Biochemist: How does an antibody grip a stretch of loop crowded with carboxylates, with hydrophobic side chains scattered between them? That is the problem at this site on the tail fiber assembly protein of Yersinia entomophaga.

The target sequence, possibly a single domain, is: GKFVKDPQYKIIKANAKKDDLISYALKKMKPLEFAEDLNISLGAVGPTLNDWKSYVIKLYETDTSADEIEWPLKPE

The starting antibody Fv is: VH: EVQLVESGGGLVQPGGSLRLSCAASGFSISSRRIHWVRQAPGKGLEWVASIRPKSGTTSYADSVKGRFTISADTSKNTAYLQMNSLRAEDTAVYYCARYGIYDSDEGSSYYLDYWGQGTLVTVSS VL: DIQMTQSPSSLSASVGDRVTITCRASQSIYNALAWYQQKPGSAPSLLIYSASTLQSGVPSRFSGSRSGTDFTLTISSLQPEDFATYYCQQGKDPPRATFGQGTKVEIK

Modelled complex:
């Protein structure tokens, strides 16, 4: 069962969170990439493509095996 | 029960050196970032340096780079600030403090949850 | 680097007054802001973290809020023990701990 809090279970959960956040960020980036490619303005709302790229790189570099995981803040 | 106690402050001439200690109890310093923050008489708080004792990673304010060195001895549960080439503007009360982490769905944020009492460093002719 | 601009630098108030102190970040730090109280001769102590969460033991007359990059500390009814200097601090970039300039709250 998964009732015991062992160290490997914590790492598995953290890696799952990391993957979910990267997927979320990539979905947010896709319309911005298309707009850039097509030279279409989406207006001045929300994080830039570079903000999301920076966030994805920080997520990639996050050490999910650390005792205290330092999650980057989502762009807004 | 969490406590941080600074020591090593005193009177020193310009160009001199001094080593400050921050003895921690109630937690392991290997689990947290430790910071030095100083306050010149009648002035505000100025961040000086930080260390992540487990990895040894350090960061410094521009005003002290090349002159100050932060270190930690996890076996003694103590952080240190080696201050060289001291100047009059380094006169201040030096505090050590511990970073706490607040996790949310948006990520982690940080704050100094415990502070020592401070130790006075006076740099004067 | 993240700069924190705090205002006012000082204010005079009477017991019972509502006091508001403002801190502005030079870039988005989301909710990663802390407030500290410092009484003369003492080390700073944590009041609020994550913009609006009170530290254990802090009276409920203290509150924090955020609007974009503007952060506010409010004391709803000033007490004699609240005459102190208050500092904000950005908590987004963990190698660093950047402080505002401070706000001294004095007796009118």
């Amino acid at each position: 069962g998964k009732f015991v809090k062992d160290p490997q279970y914590k790492i598995i959960k953290a890696n799952a969170k990391k993957d979910d956040l990267i997927s979320y960020a990539l979905k947010k980036m896709k319309p911005l990439e298309f707009a850039e490619d097509l030279n279409i303005s989406l207006g001045a709302v929300g994080p830039t493509l570079n903000d999301w790229k920076s966030y994805v790189i920080k997520l990639y570099e996050t050490d999910t095996s650390a005792d205290e995981i330092e999650w980057p803040l989502k762009p807004e | 029960e969490v406590q941080l106690v600074e020591s090593g402050g005193g009177l020193v001439q310009p160009g001199g050196s001094l080593r400050l200690s921050c003895a921690a109890s109630g937690f392991s310093i290997s689990s947290r970032r430790i910071h030095w923050v100083r306050q010149a008489p009648g002035k505000g708080l100025e961040w000086v340096a930080s260390i992540r004792p487990k990895s040894g990673t350090t960061s410094y304010a521009d005003s002290v780079k090349g002159r100050f060195t932060i270190s930690a001895d996890t076996s003694k549960n103590t952080a240190y600030l080696q201050m060289n080439s001291l100047r009059a503007e380094d006169t201040a009360v030096y505090y050590c403090a511990r970073y706490g982490i607040y996790d949310s769905d948006e990520g982690s944020s940080y704050y100094l949850d415990y502070w020592g009492q401070g130790t006075l460093v006076t740099v004067s002719s | 680097d993240i700069q924190m601009t705090q205002s006012p630098s000082s204010l005079s108030a009477s017991v019972g007054d509502r006091v508001t102190i403002t801190c502005r970040a030079s870039q988005s730090i989301y909710n990663a802001l802390a407030w500290y109280q410092q009484k003369p001769g003492s080390a700073p102590s944590l009041l609020i973290y994550s913009a609006s969460t009170l530290q254990s033991g802090v009276p409920s007359r203290f509150s924090g809020s955020r609007s974009g990059t503007d952060f506010t500390l409010t004391i709803s009814s000033l007490q004699p023990e609240d005459f102190a200097t208050y500092y904000c601090q950005q908590g987004k970039d963990p190698p660093r701990a950047t402080f505002g300039q401070g706000t001294k709250v004095e007796i009118k």

Structural biologist: The site lies between D63 and E76. All structures and effects on binding here are a model's informed guesses, not measurements. Target residues carry no prefix, while H: and L: mark the antibody's heavy and light chains, each numbered sequentially. Every mutant is compared with the template, the best design so far.

Biochemist: H:R32 has no steady target contact, and H:K54 forms a salt bridge with D67. Do H:R32->K and H:K54->E together improve or worsen binding?

Structural biologist: They are predicted to improve it, and this mutant becomes the template. H:K32 forms a salt bridge with E68. H:E54 rests against A66 and hydrogen-bonds to D67's backbone, despite their like charges. H:S31 also meets D67, and H:R33 packs against E70. Neither swap can take the credit alone.

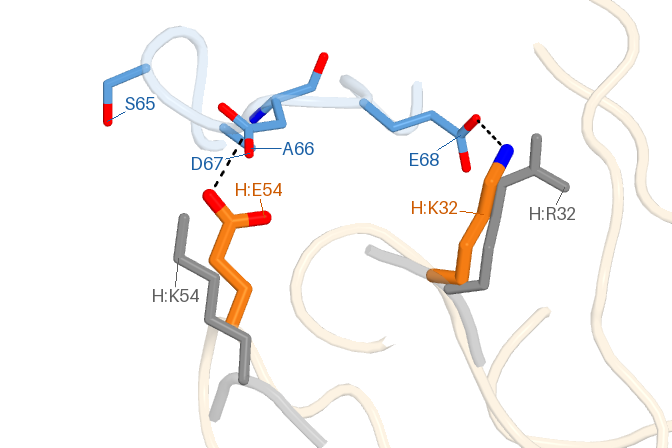
H:R32->K and H:K54->E beside S65, A66, D67 and E68, with old side chains gray, new ones orange and target residues blue. Throughout, dashed lines are the polar contacts of just the one model drawn; the discussion ignores those that don't recur across predictions.

Biochemist: H:S55 makes no lasting contact. If the template acquires H:S55->K, which way does binding move?

Structural biologist: Upward, the model suggests, so the swap stays. The lysine forms a salt bridge with D63, although the packing just gained by H:S31 and H:R33 disappears. Its length and charge probably recruit a carboxylate that serine cannot reach.

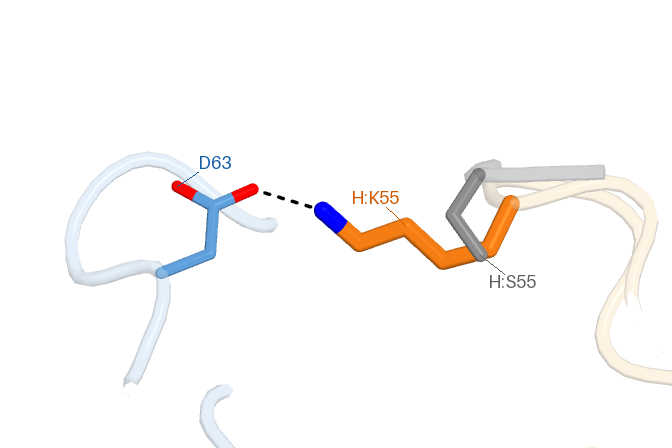
H:S55->K with target D63.

Biochemist: H:D105 has a backbone hydrogen bond with K74. Does the H:D105->E mutant retain less affinity than the template?

Structural biologist: No, predicted affinity is about the same, and the template stands. The bond persists, presumably because a backbone contact cares little about an extra side-chain methylene.

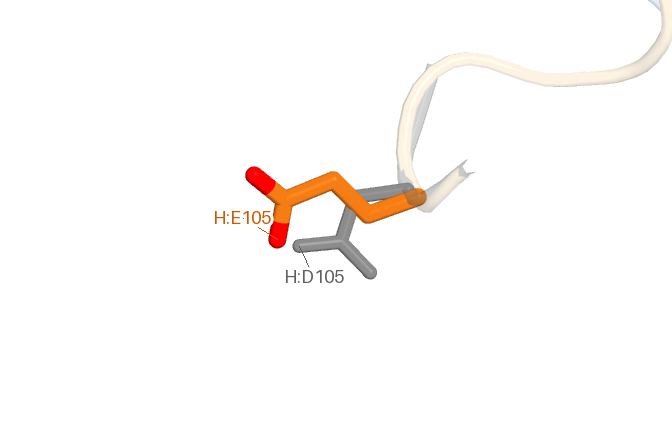
H:D105->E, with no target residue near enough to draw.

Biochemist: H:S104 only grazes K17. Does H:S104->F help or hurt?

Structural biologist: It hurts predicted binding and is dropped. Yet the ring lies against L73, while H:S31, L:S28 and L:Y30 all gain contacts. Those changes don't explain the decline.

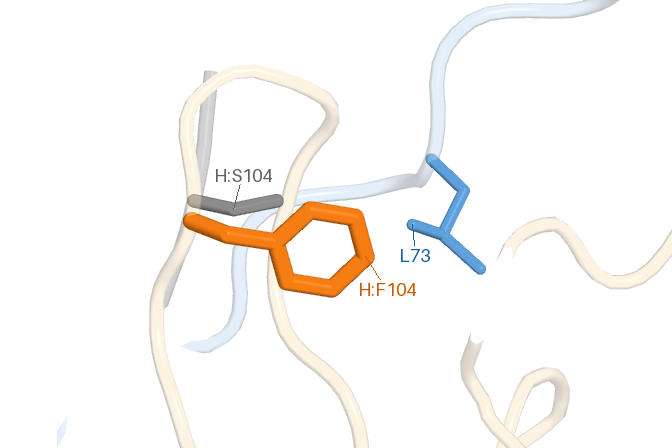
H:S104->F with target L73.

Biochemist: H:E54 now touches A66 and D67 and bonds to the latter's backbone. Where does binding go with the reversal H:E54->K?

Structural biologist: Downward in the prediction, so glutamate stays. The lysine finds no stable partner, H:K55 loses D63, and H:R52 loses a hydrogen bond to E68's backbone. Perhaps another positive charge near H:R52 and H:K55 unsettles the loop, even facing an acidic target.

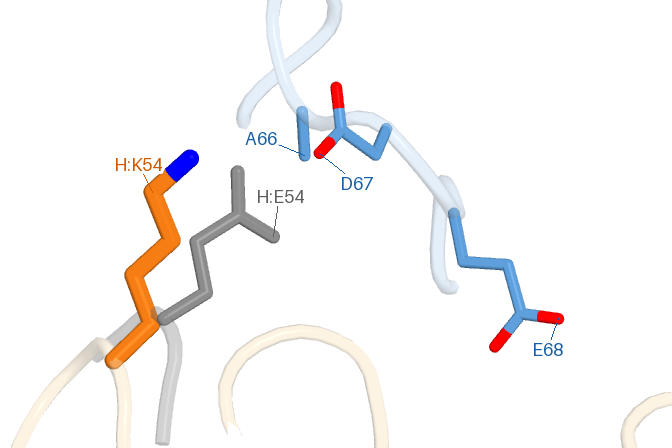
H:E54->K with target A66, D67 and E68.

Biochemist: H:Y110 leans against E70. Does the H:Y110->S mutant hold less affinity?

Structural biologist: Yes, far less as modelled, and tyrosine is kept. Serine makes no steady contact, and small gains elsewhere don't compensate. The ring may hold E70 in position for its salt bridges with H:R33 and H:R52.

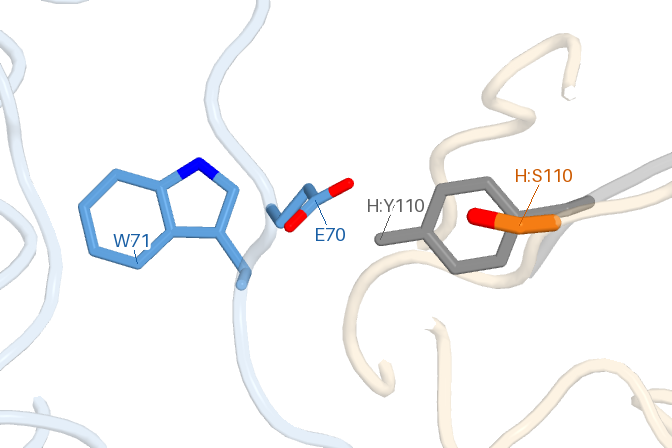
H:Y110->S with target E70 and W71.

Biochemist: H:S31 brushes D67 and E68, as H:S104 does K17. Is binding better or worse with H:S31->G plus H:S104->P?

Structural biologist: It is computed to be much worse, so both serines remain. Glycine still skims the same acids and proline has no steady partner, although H:D103 gains a salt bridge with K17. Both swaps alter backbone flexibility, so either could be responsible.

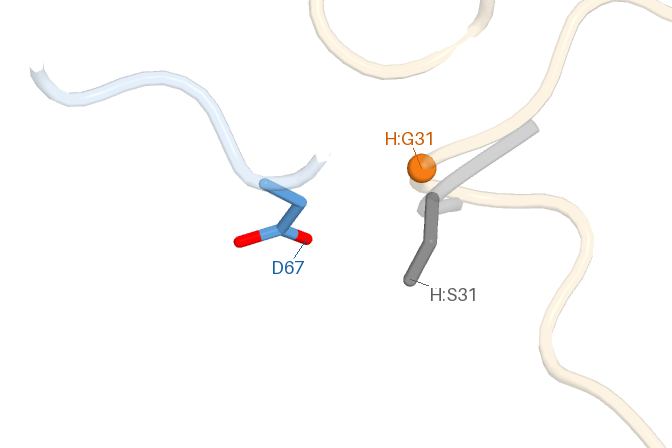
H:S31->G with target D67.

Biochemist: H:I101 sits against E68 and E70. Suppose the template takes H:I101->S: which way does binding shift?

Structural biologist: Sharply downward, by prediction, and the swap is discarded. Serine hardly reaches E68, H:S108 stops packing against E70, and both L:Y30 and L:R66 lose contacts with E76. Isoleucine probably supports the interface by covering the methylene groups of its two glutamate neighbours.

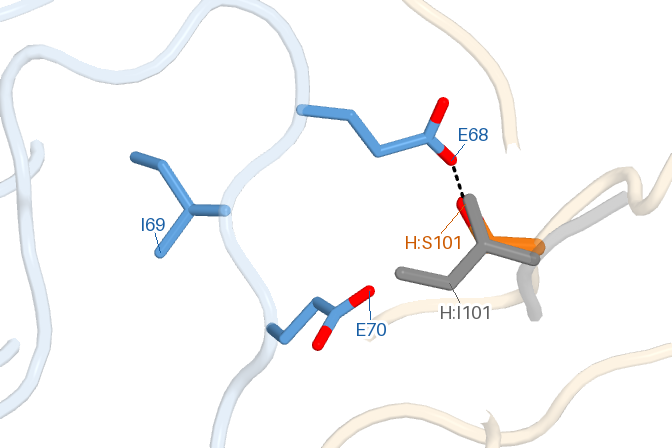
H:I101->S with target E68, I69 and E70.

Biochemist: Return to H:S31, lightly touching D67 and E68, and H:S104, near K17. Does combining H:S31->D with H:S104->A leave less affinity?

Structural biologist: Yes, much less is expected, and neither is kept. The aspartate presses against the like-charged D67, alanine has no lasting contact, and H:E54 loses its packing with D67. Repulsion is plausible, but every mutant replacing H:S104 has fared worse, so the blame is unclear.

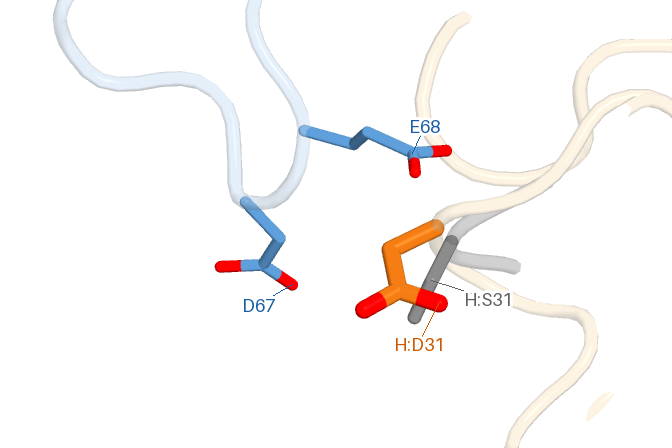
H:S31->D with target D67 and E68.

Biochemist: H:R33 forms a salt bridge with E70. Does H:R33->H strengthen or weaken binding?

Structural biologist: It greatly weakens modelled binding, so arginine stays. Histidine touches E70 and hydrogen-bonds to it, but the salt bridge is gone, and H:E54 loses its hold on A66 and D67. A shorter, mostly neutral side chain seems a poor substitute beside this carboxylate.

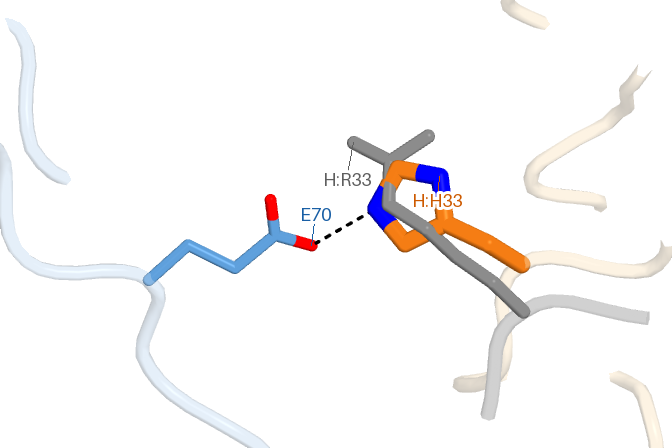
H:R33->H with target E70.

Biochemist: H:S108 nestles against E70 and W71, bonding to W71's backbone through both its own backbone and its hydroxyl. Where would H:S108->V take binding?

Structural biologist: Far down in the prediction, leaving the template unchanged. The model cannot place this mutant reliably, so there are no new contacts to read. Valine lacks the hydroxyl, and its branching may obstruct the backbone pairing.

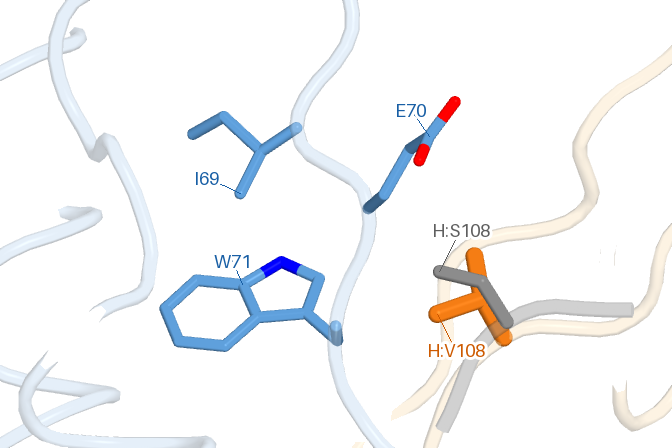
H:S108->V with target I69, E70 and W71.

Biochemist: H:G107 just skims W71, P72 and L73. Does the H:G107->F mutant keep less affinity than the template?

Structural biologist: Yes, predicted affinity is far lower, and glycine remains. Again, no trustworthy arrangement emerges. There may be no room for a ring, or the loop may need a bend that glycine makes easily.

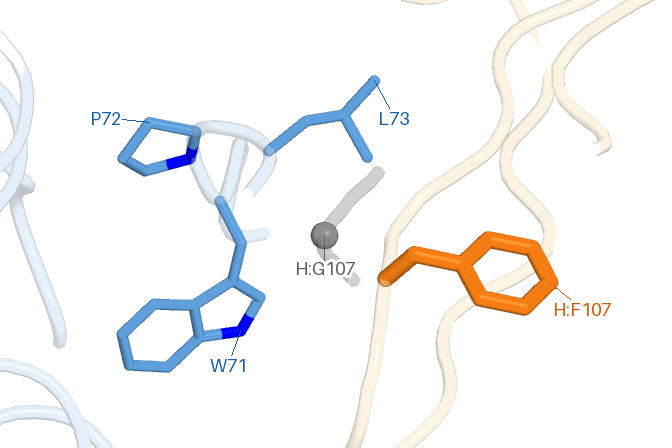
H:G107->F with target W71, P72 and L73.

Biochemist: H:S109 has no consistent partner on the target. Can you tell me whether H:S109->Y improves or worsens binding?

Structural biologist: It improves computed binding and joins the template. Tyrosine packs against L73, H:S31 meets D67, and L:Y30 bonds to K74's backbone, although L:R66 loses its salt bridge with E76. Covering more of the hydrophobic leucine is the likely benefit.

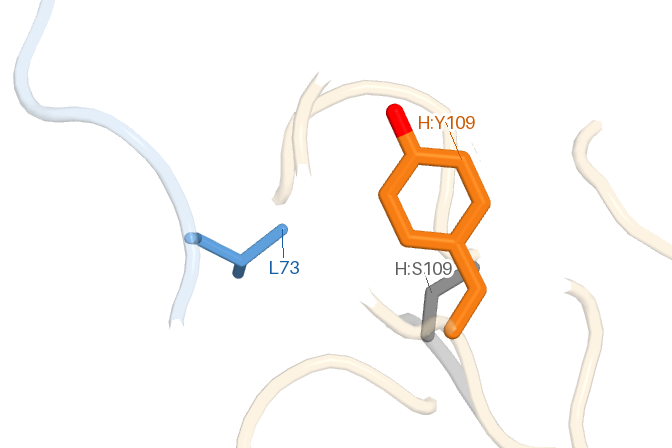
H:S109->Y with target L73.

Biochemist: In this template H:I101 contacts E68. With H:I101->F, which direction does binding move?

Structural biologist: Steeply downward, the model says, so isoleucine is retained. The ring reaches E68, I69 and E70, but H:S31 loses D67 and H:R52 no longer packs against E70. Since serine also does poorly, the position seems to need a particular size and shape, and extra bulk may displace its neighbours.

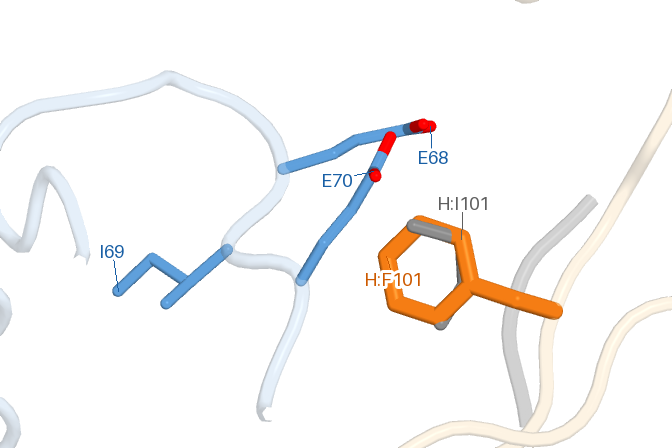
H:I101->F with target E68, I69 and E70.

Biochemist: H:Y109 lies against L73. Does the H:Y109->A mutant retain less affinity?

Structural biologist: Yes, far less by prediction, and tyrosine stays. Alanine loses L73, even as L:Y30 gains packing and L:R66 recovers its salt bridge. Like serine, it appears too short to cover the leucine.

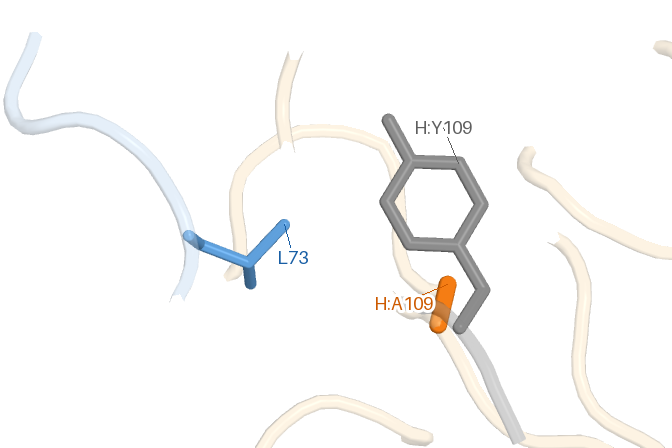
H:Y109->A with target L73.

Biochemist: Which design comes out best overall?

Structural biologist: The one carrying H:R32->K, H:K54->E, H:S55->K and H:S109->Y. It is predicted to bind far better than the starting Fv, with a confidently modelled interface.

Its sequence is: VH: EVQLVESGGGLVQPGGSLRLSCAASGFSISSKRIHWVRQAPGKGLEWVASIRPEKGTTSYADSVKGRFTISADTSKNTAYLQMNSLRAEDTAVYYCARYGIYDSDEGSYYYLDYWGQGTLVTVSS VL: DIQMTQSPSSLSASVGDRVTITCRASQSIYNALAWYQQKPGSAPSLLIYSASTLQSGVPSRFSGSRSGTDFTLTISSLQPEDFATYYCQQGKDPPRATFGQGTKVEIK

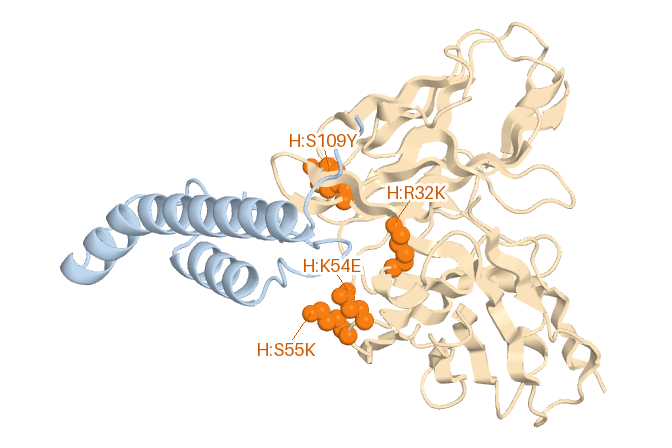
The whole final complex, with the target pale blue, the binder pale orange and side chains that differ from the start as orange spheres.

Biochemist: So what does this target want from a binder?

Structural biologist: The predictions favor well-placed positive charges: H:R33 and H:R52 at E70, H:K55 at D63, and H:K32 at E68, though the separate contributions of H:R52 and H:K32 are untested. Placement matters more than net charge, since glutamate beats lysine at H:54 when H:K55 is present.

They also favor fitted packing, with a medium-sized aliphatic H:I101 against E68, aromatic H:Y110 against E70, and aromatic H:Y109 over L73, alongside L:Y30 and L:K92. Small residues at H:G107 and H:S108 appear to let the heavy chain's third binding loop pair with the target's backbone at W71.

They argue against bulk in that tight segment, shrinking either heavy-chain tyrosine at this interface, resizing H:I101, giving up the charge of H:R33, or replacing H:S104. An added contact seems to help only where the side chain also suits its surroundings.